Mutations in an antibody Fv against an ArsR family regulator

The target is an ArsR family transcriptional regulator from Haloprofundus.

Target sequence: MNGPTATNSPEATELDADEWNELFDALAVDRRRTVLLELVERGAPLSVDALAEAVFERHGPGADAPHAESTAGIECLRIELYHVDLPKLAAADLVAFDEETQRASATERTAASAELLDGLR

Starting Fv, numbered sequentially along each chain: VH: EVQLVESGGVVVQPGGSLRLSCAASGFTFSSYQNSWVRQAPGKGLEWVSLISETSSFIYYADSVKGRFTISRDNSKNSLYLQMSSLRAEDTALYYCASVKDSGVGGSSFYMDVWGKGTTVTVSS VL: DIQMTQSPSSLSASVGDRVTITCQASQVIRKRLNWYQQKPGKAPKLLIYDASKLHTGVPSRFSGSGSGTDFTFTISSLQPEDIATYYCQQGYLNPFTFGPGTKVDIK

Backbone model:
Amino acid sequence: MNGPTATNSPEATELDADEWNELFDALAVDRRRTVLLELVERGAPLSVDALAEAVFERHGPGADAPHAESTAGIECLRIELYHVDLPKLAAADLVAFDEETQRASATERTAASAELLDGLR
Amino acid sequence: EVQLVESGGVVVQPGGSLRLSCAASGFTFSSYQNSWVRQAPGKGLEWVSLISETSSFIYYADSVKGRFTISRDNSKNSLYLQMSSLRAEDTALYYCASVKDSGVGGSSFYMDVWGKGTTVTVSS
Amino acid sequence: DIQMTQSPSSLSASVGDRVTITCQASQVIRKRLNWYQQKPGKAPKLLIYDASKLHTGVPSRFSGSGSGTDFTFTISSLQPEDIATYYCQQGYLNPFTFGPGTKVDIK
């Protein structure tokens, strides 16, 4: 299990082209940006269940949740977060994801990066 | 019987180091997150640190960050707090606690089971 | 950090009285507020989580309500064994801050 090294500098500006493409791909989906912002805001290791609820709560009855009008929609979010979204964010080094306990936290690099956080807004 | 029992609290001089232990019994320790919470004499409760079930995630209050290290050994059902560079304001009764977040849709961290505490006195 | 305040800092009431304690957060924490009882010389004990949910084994005379920044804890009929200090604690945002406590005594 690797642990990210904490830094207080905005290291996102020193990425090569492939790293930038991975970052943009990871953040292309509104759901993934919401997950990251929730993790950064809360500063705590959140479960997949808590993240699914946060995504559902923030999107509400808006256009961004075209198929999520019920408990089945929340269940679909949990499955997609676990199998797709959190792995993609972890591959981009934006979150640390513990699959065994189904908990995720923003990496220290990401939590400290003001430039990245400004970009998510 | 579900229990958390702290030990290791003593009188220590400023700048000193100390390791606290917390032994769990009567439940599946590895299924819970854990925290240290302290209470200075005559004062209220102050959260100190959190460690996740597998030690993958660790958090500290700013007042102890860089000086205290939380750890756990699930094979021994034990939680630890390594304290260094101790200051007078670290004088307190130190509790260990099991931590839950509330169930389905849970997003609140709360301390469910508490130990009896162990007293740390930092005195010159 | 979220600052938590409680009011009053202490109170005295008679057995059977309704007791009300308030807790206020410096920013919105939704319903992520918990209440603990600490009797003299004892460890804290969880009474209420998520603003209003009664923990297992807690007598029904204890209740909580609120959302956002303003929360209320009530003992509907104070009993002698309820002499304690009561703490609120927000579980929403690291660090998980406690209120300063409210000491409840019997007249």

Every structure and every effect on binding described here is a computer prediction, and none has been measured.

Step 1 pairs VH threonine 54 to aspartate with VH phenylalanine 109 to glutamine. Thr54 hydrogen bonds to target Asp98, and Phe109 rests against target Ala44, Pro45 and Leu46. Do these mutations damage binding?

Result: They do, and predicted binding suffers greatly, so the starting Fv remains the parent sequence. The variant cannot be placed reliably on the target. Aspartate would probably repel Asp98, and glutamine would cover a nonpolar loop poorly, but either mutation could be responsible.

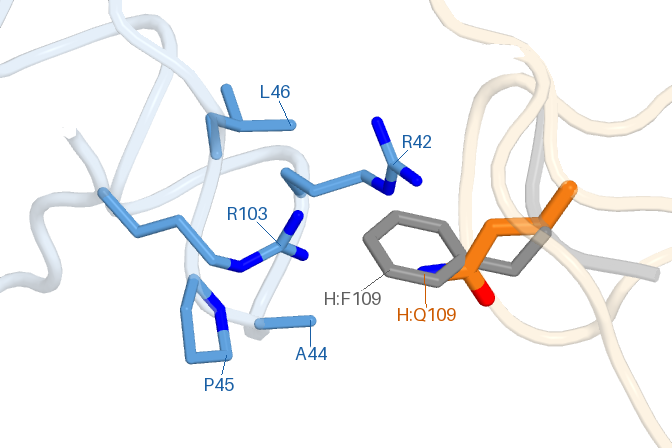
VH phenylalanine 109 to glutamine near target Ala44, Pro45 and Leu46, with the old side chain gray, the new one orange and target residues blue. Dashes in these pictures mark polar contacts in a single prediction; a bond that most other predictions lack is treated as absent in the text.

Step 2 changes VH glutamine 33 to glutamate. Gln33 lies against target Arg103. Would this mutation hurt how the Fv sticks to the target?

Result: Yes, it is predicted to hurt badly, and it is dropped. No dependable bound structure emerges. An acid beside an arginine sounds attractive, but VH Glu53 and VH Asp101 already pair with Arg103. Another negative charge may repel them, or be costly to bury.

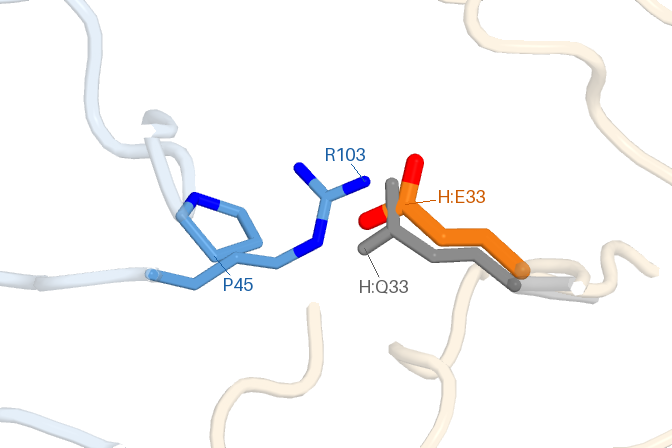
VH glutamine 33 to glutamate, overlaid on the parent's pose, with target Pro45 and Arg103.

Step 3 combines VH phenylalanine 57 to arginine with VL tyrosine 92 to phenylalanine. Phe57 covers target Pro45 and the strand residues Ala96, Asp98, Arg103, Ala104 and Ser105. Tyr92 meets target Arg42 through packing and a backbone hydrogen bond. Would swapping the parent sequence for this variant improve our binder?

Result: No, it is a large predicted setback, with no trustworthy pose, and the parent stands. Arginine is the likelier culprit, since it replaces a well-surrounded ring with a positive charge near Arg103, though neither mutation is tested alone.

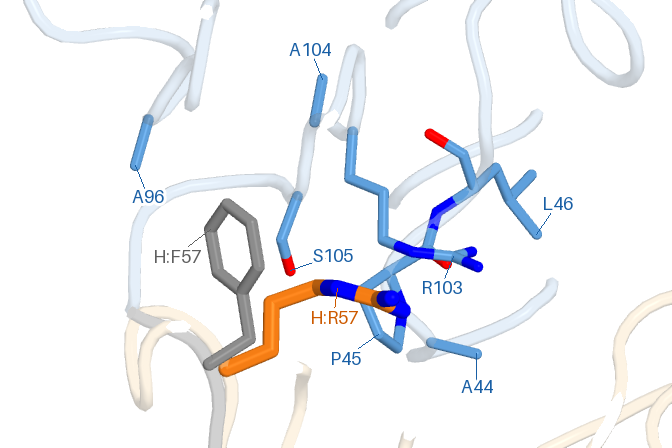
VH phenylalanine 57 to arginine, overlaid on the parent's pose, with target Pro45, Ala96, Arg103 and Ser105.

Step 4 takes VH glycine 106 to asparagine and VH phenylalanine 109 to isoleucine. Gly106 only grazes target Ala50 and Glu53, while Phe109 covers the target loop around Pro45. Does this pair undermine what the parent sequence already does well?

Result: Yes, modelled binding falls sharply, and both mutations are discarded. The bound arrangement is too uncertain to read. Isoleucine is nonpolar but may lack the ring's reach, or the VH loop may need glycine's flexibility.

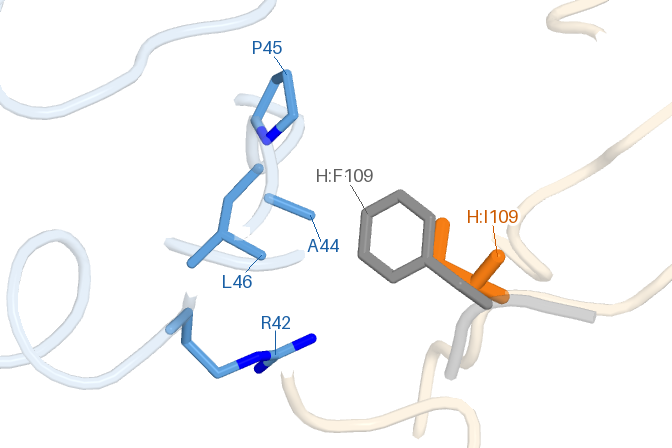
VH phenylalanine 109 to isoleucine, with target Arg42, Ala44, Pro45 and Leu46.

Step 5 changes VL arginine 32 to methionine. Arg32 makes only glancing contact with target Glu53. Is binding lower or higher afterward?

Result: Higher, by prediction, and this variant becomes the parent sequence. Met32 settles against target Arg42. A flexible, neutral side chain plausibly suits that neighbor better than another positive charge does. Other contacts shift too: VH Val104 reaches target Asp49, VH Gly105 gains a backbone hydrogen bond to target Glu53, and VL Arg30 moves its salt bridge from target Glu57 to Glu38. VL Asn94 loses its hydrogen bonds to target Arg42 and Gly43.

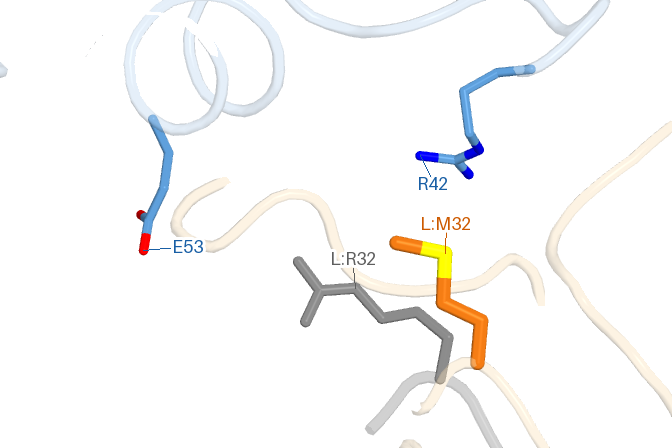
VL arginine 32 to methionine, with target Arg42 and Glu53.

Step 6 joins VH aspartate 101 to proline with VH serine 108 to tryptophan. Asp101 forms a salt bridge with target Arg103, and Ser108 just brushes target Arg42. What is the verdict?

Result: Strongly detrimental in the prediction, with no credible complex, so the parent is kept. Proline removes a charge partner for Arg103 and constrains the backbone, while tryptophan may be too bulky near Arg42. Either could account for the loss.

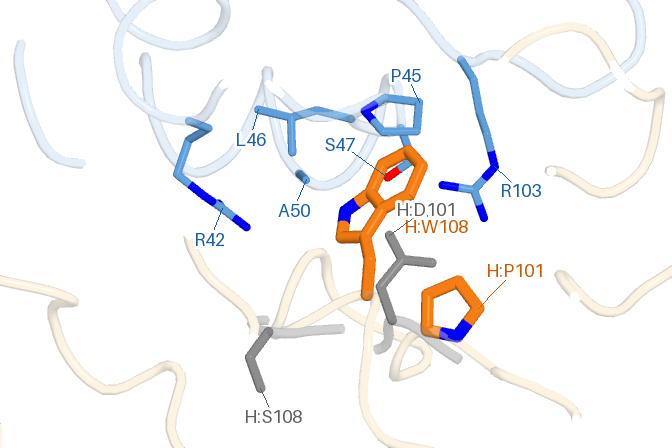
VH serine 108 to tryptophan and aspartate 101 to proline, overlaid on the parent's pose, with target Arg42, Pro45, Leu46 and Arg103.

Step 7 changes VH tyrosine 59 to leucine. Tyr59 sits against target Pro45 and hydrogen bonds to target Ser105. Does the mutation damage binding?

Result: It does, as computed binding weakens, and tyrosine stays. Leu59 contacts target Ala44 and Pro45 without the hydrogen bond. VH Ser107 gains contact with target Ala50, but VH Phe109 loses Pro45. Leucine's branched, nonpolar shape may therefore disturb how its neighbors fit this loop, and the missing bond need not be the cause.

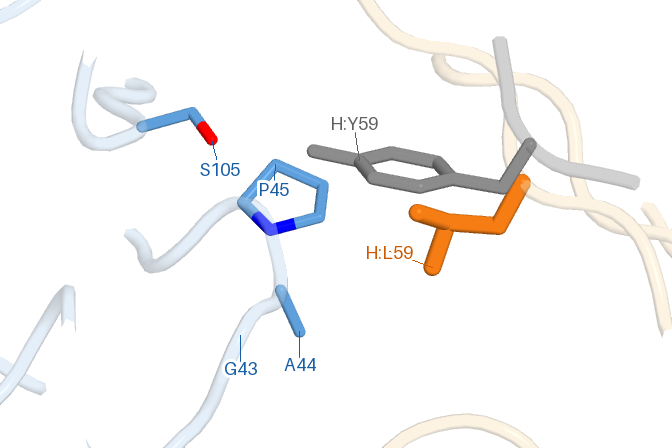
VH tyrosine 59 to leucine, with target Gly43, Ala44, Pro45 and Ser105.

Step 8 changes VL asparagine 94 to threonine. In the current parent, Asn94 scarcely reaches target Arg42 and Gly43. Would this hurt the Fv's hold on the target?

Result: No, it is expected to help, and Thr94 joins the parent sequence. It hydrogen bonds to the backbone of target Gly43, while VH Gly106 gains a backbone hydrogen bond to target Glu53. Threonine branches close to the main chain, which may steady the VL loop against the target, so its shape could matter more than its hydroxyl.

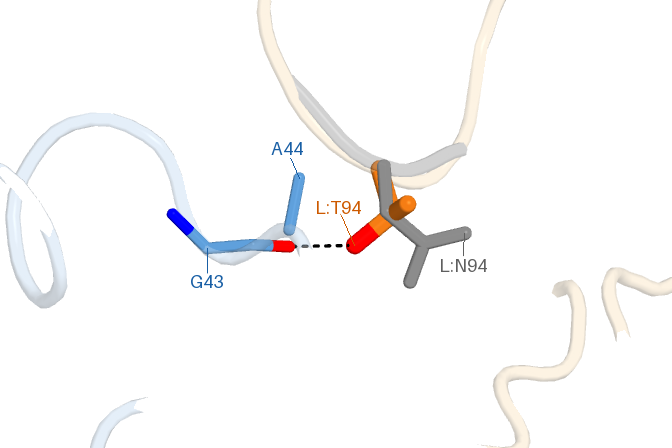
VL asparagine 94 to threonine, with target Gly43 and Ala44.

Step 9 brings together VH glutamine 33 to leucine and VL leucine 93 to alanine. Gln33 leans on target Arg103, and Leu93 on target Arg42. Would trading the parent sequence for this variant improve our binder?

Result: Yes, it is a predicted improvement, and both mutations carry forward. Each new residue keeps its predecessor's partner. VL Thr94 now fits against target Gly43 and makes a backbone-to-backbone hydrogen bond with Arg42. Target Glu41 gains a hydrogen bond from VL Gln27 and loses a salt bridge with VL Arg30. Alanine may let the VL loop draw closer, and leucine may suit the hydrocarbon stem of Arg103, but the credit cannot be divided.

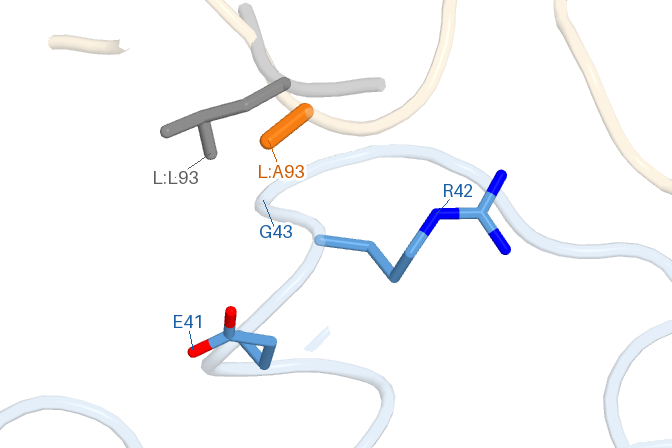
VL leucine 93 to alanine, with target Glu41, Arg42 and Gly43.

Step 10 changes VH serine 56 to glycine. Ser56 touches target Asp98 and hydrogen bonds to it. Does this undermine what the parent sequence achieves?

Result: No, predicted binding keeps pace, and the parent is retained. Gly56 has no consistent contact with the target. The serine's bond appears dispensable, perhaps because VH Thr54 also bonds to Asp98.

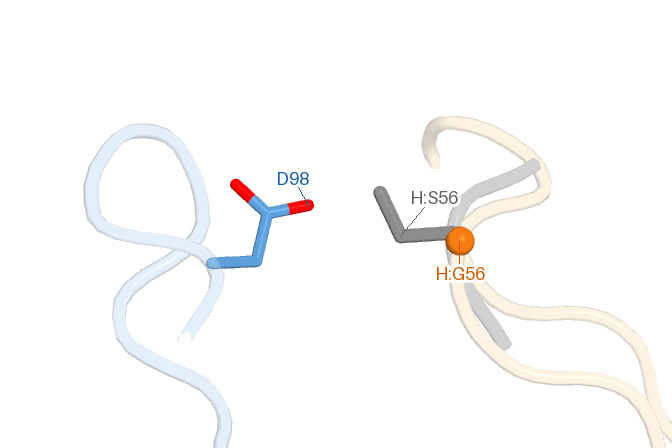
VH serine 56 to glycine, with target Asp98.

Step 11 changes VH tyrosine 59 to asparagine. Tyr59 now lies along target Gly43, Ala44 and Pro45 and hydrogen bonds to target Ser105. Is binding lower or higher with this mutation?

Result: Neither, as computed binding is essentially the same, and tyrosine remains. Asn59 merely skims Gly43, while VH Phe57 gains target Ala44 and loses Ala96, Asp98 and Arg103. The contacts do not explain why so much loss is tolerated. Leucine fares worse at this position, although in a different parent.

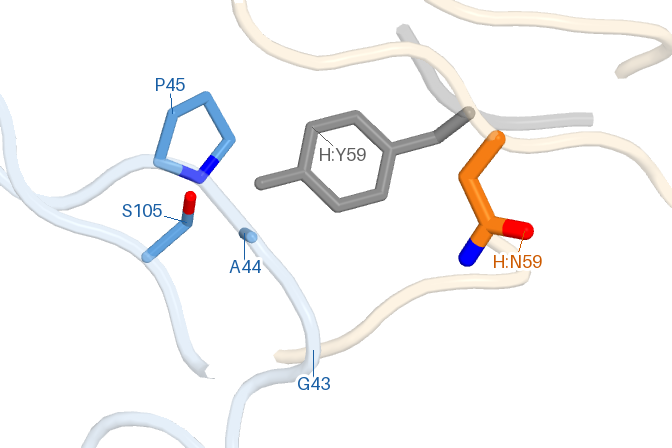
VH tyrosine 59 to asparagine, with target Gly43, Ala44, Pro45 and Ser105.

Step 12 changes VL threonine 94 to isoleucine. Thr94 hydrogen bonds to the backbones of target Arg42 and Gly43 and nestles against Gly43 and Ala44. What is the verdict here?

Result: Neutral in the prediction, so threonine is kept. Ile94 preserves the main-chain bond to Arg42 and the contact with Ala44. The bond to Gly43 disappears, as does the one from VL Gln27 to target Glu41. Isoleucine shares threonine's branching at the beta carbon, which supports the idea that shape counts here.

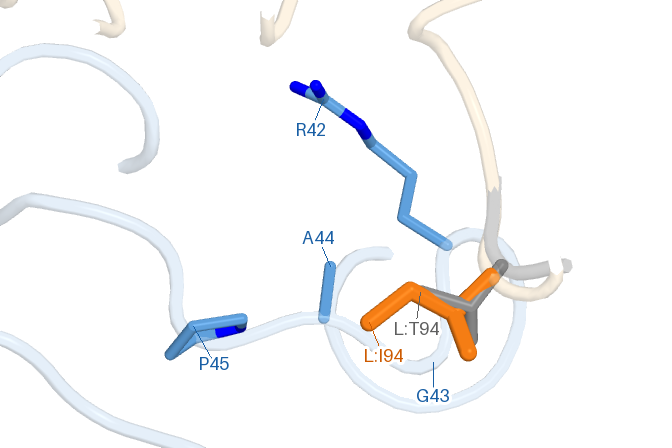
VL threonine 94 to isoleucine, with target Arg42, Gly43, Ala44 and Pro45.

Step 13 changes VH leucine 33 to methionine. Leu33 rests on target Arg103. Does this exchange damage binding?

Result: It does not, since modelled binding is stable, and the parent is unchanged. Met33 lies against Arg103 too, suggesting that this position accepts uncharged side chains of different shapes.

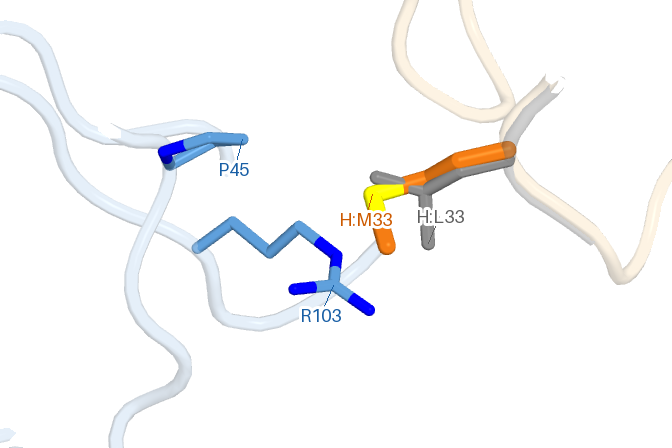
VH leucine 33 to methionine, with target Pro45 and Arg103.

Step 14 changes VH glycine 105 to tyrosine. Gly105 has only faint contact with target Glu53. Would this hurt how the Fv sticks?

Result: No, it is predicted to have no real effect, and glycine stays. Tyr105 spreads over target Glu53, Ala54 and Glu57 and makes a backbone hydrogen bond to that Glu53, while VH Ser107 loses its backbone bond to target Arg42. The gain and loss may cancel.

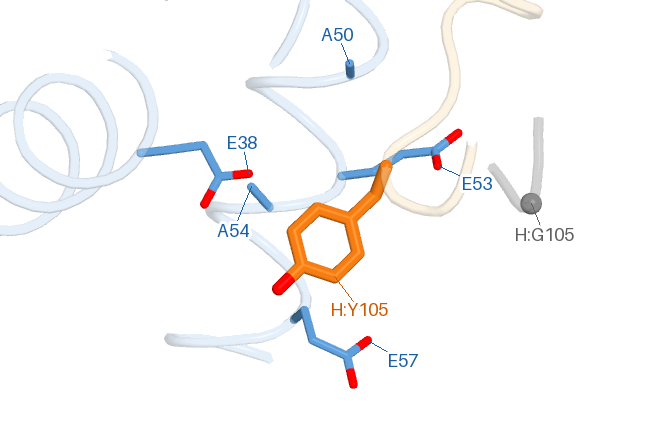
VH glycine 105 to tyrosine, with the parent overlaid on the new pose near target Glu53, Ala54 and Glu57.

The best design in the series is the one from step 9, which carries VH Leu33 with VL Met32, Ala93 and Thr94. Its predicted binding is far better than that of the starting Fv, and its interface is modelled with confidence.

Final sequence: VH: EVQLVESGGVVVQPGGSLRLSCAASGFTFSSYLNSWVRQAPGKGLEWVSLISETSSFIYYADSVKGRFTISRDNSKNSLYLQMSSLRAEDTALYYCASVKDSGVGGSSFYMDVWGKGTTVTVSS VL: DIQMTQSPSSLSASVGDRVTITCQASQVIRKMLNWYQQKPGKAPKLLIYDASKLHTGVPSRFSGSGSGTDFTFTISSLQPEDIATYYCQQGYATPFTFGPGTKVDIK

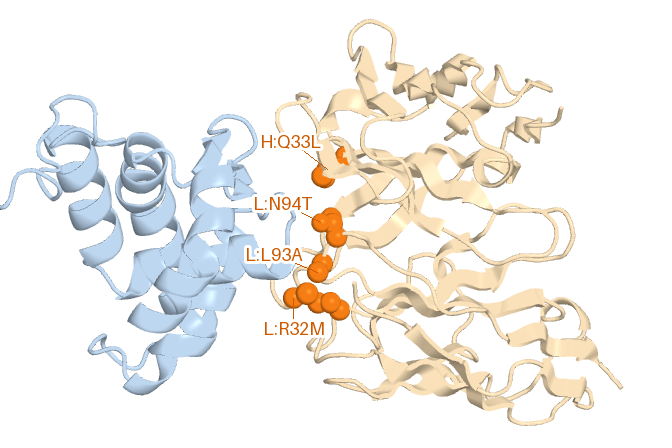
The whole final complex, with the target pale blue, the Fv pale orange and the side chains that differ from the start as orange spheres.

What, then, does this target want from a binder? Around target Arg42 and Gly43, the predictions favor neutral side chains and backbone hydrogen bonds: methionine rather than arginine at VL 32, a beta-branched residue at VL 94, and VL Tyr92 alongside. Around target Arg103, they favor an uncharged residue such as leucine or methionine at VH 33, with VH Glu53 and Asp101 supplying the salt bridges. The small alanine at VL 93 is supported only jointly with the change at VH 33.

Over the target's Pro45 loop and the neighboring strands, the favored designs keep the aromatic rings of VH Phe57 and Phe109. Every variant that replaces either ring or VH Asp101 is predicted to bind far worse, although each also carries a second mutation. The predictions likewise argue against glutamate at VH 33 and leucine at VH 59. They leave room for glycine at VH 56, asparagine at VH 59 and tyrosine at VH 105, so a contact gained or lost is not enough by itself to judge a design.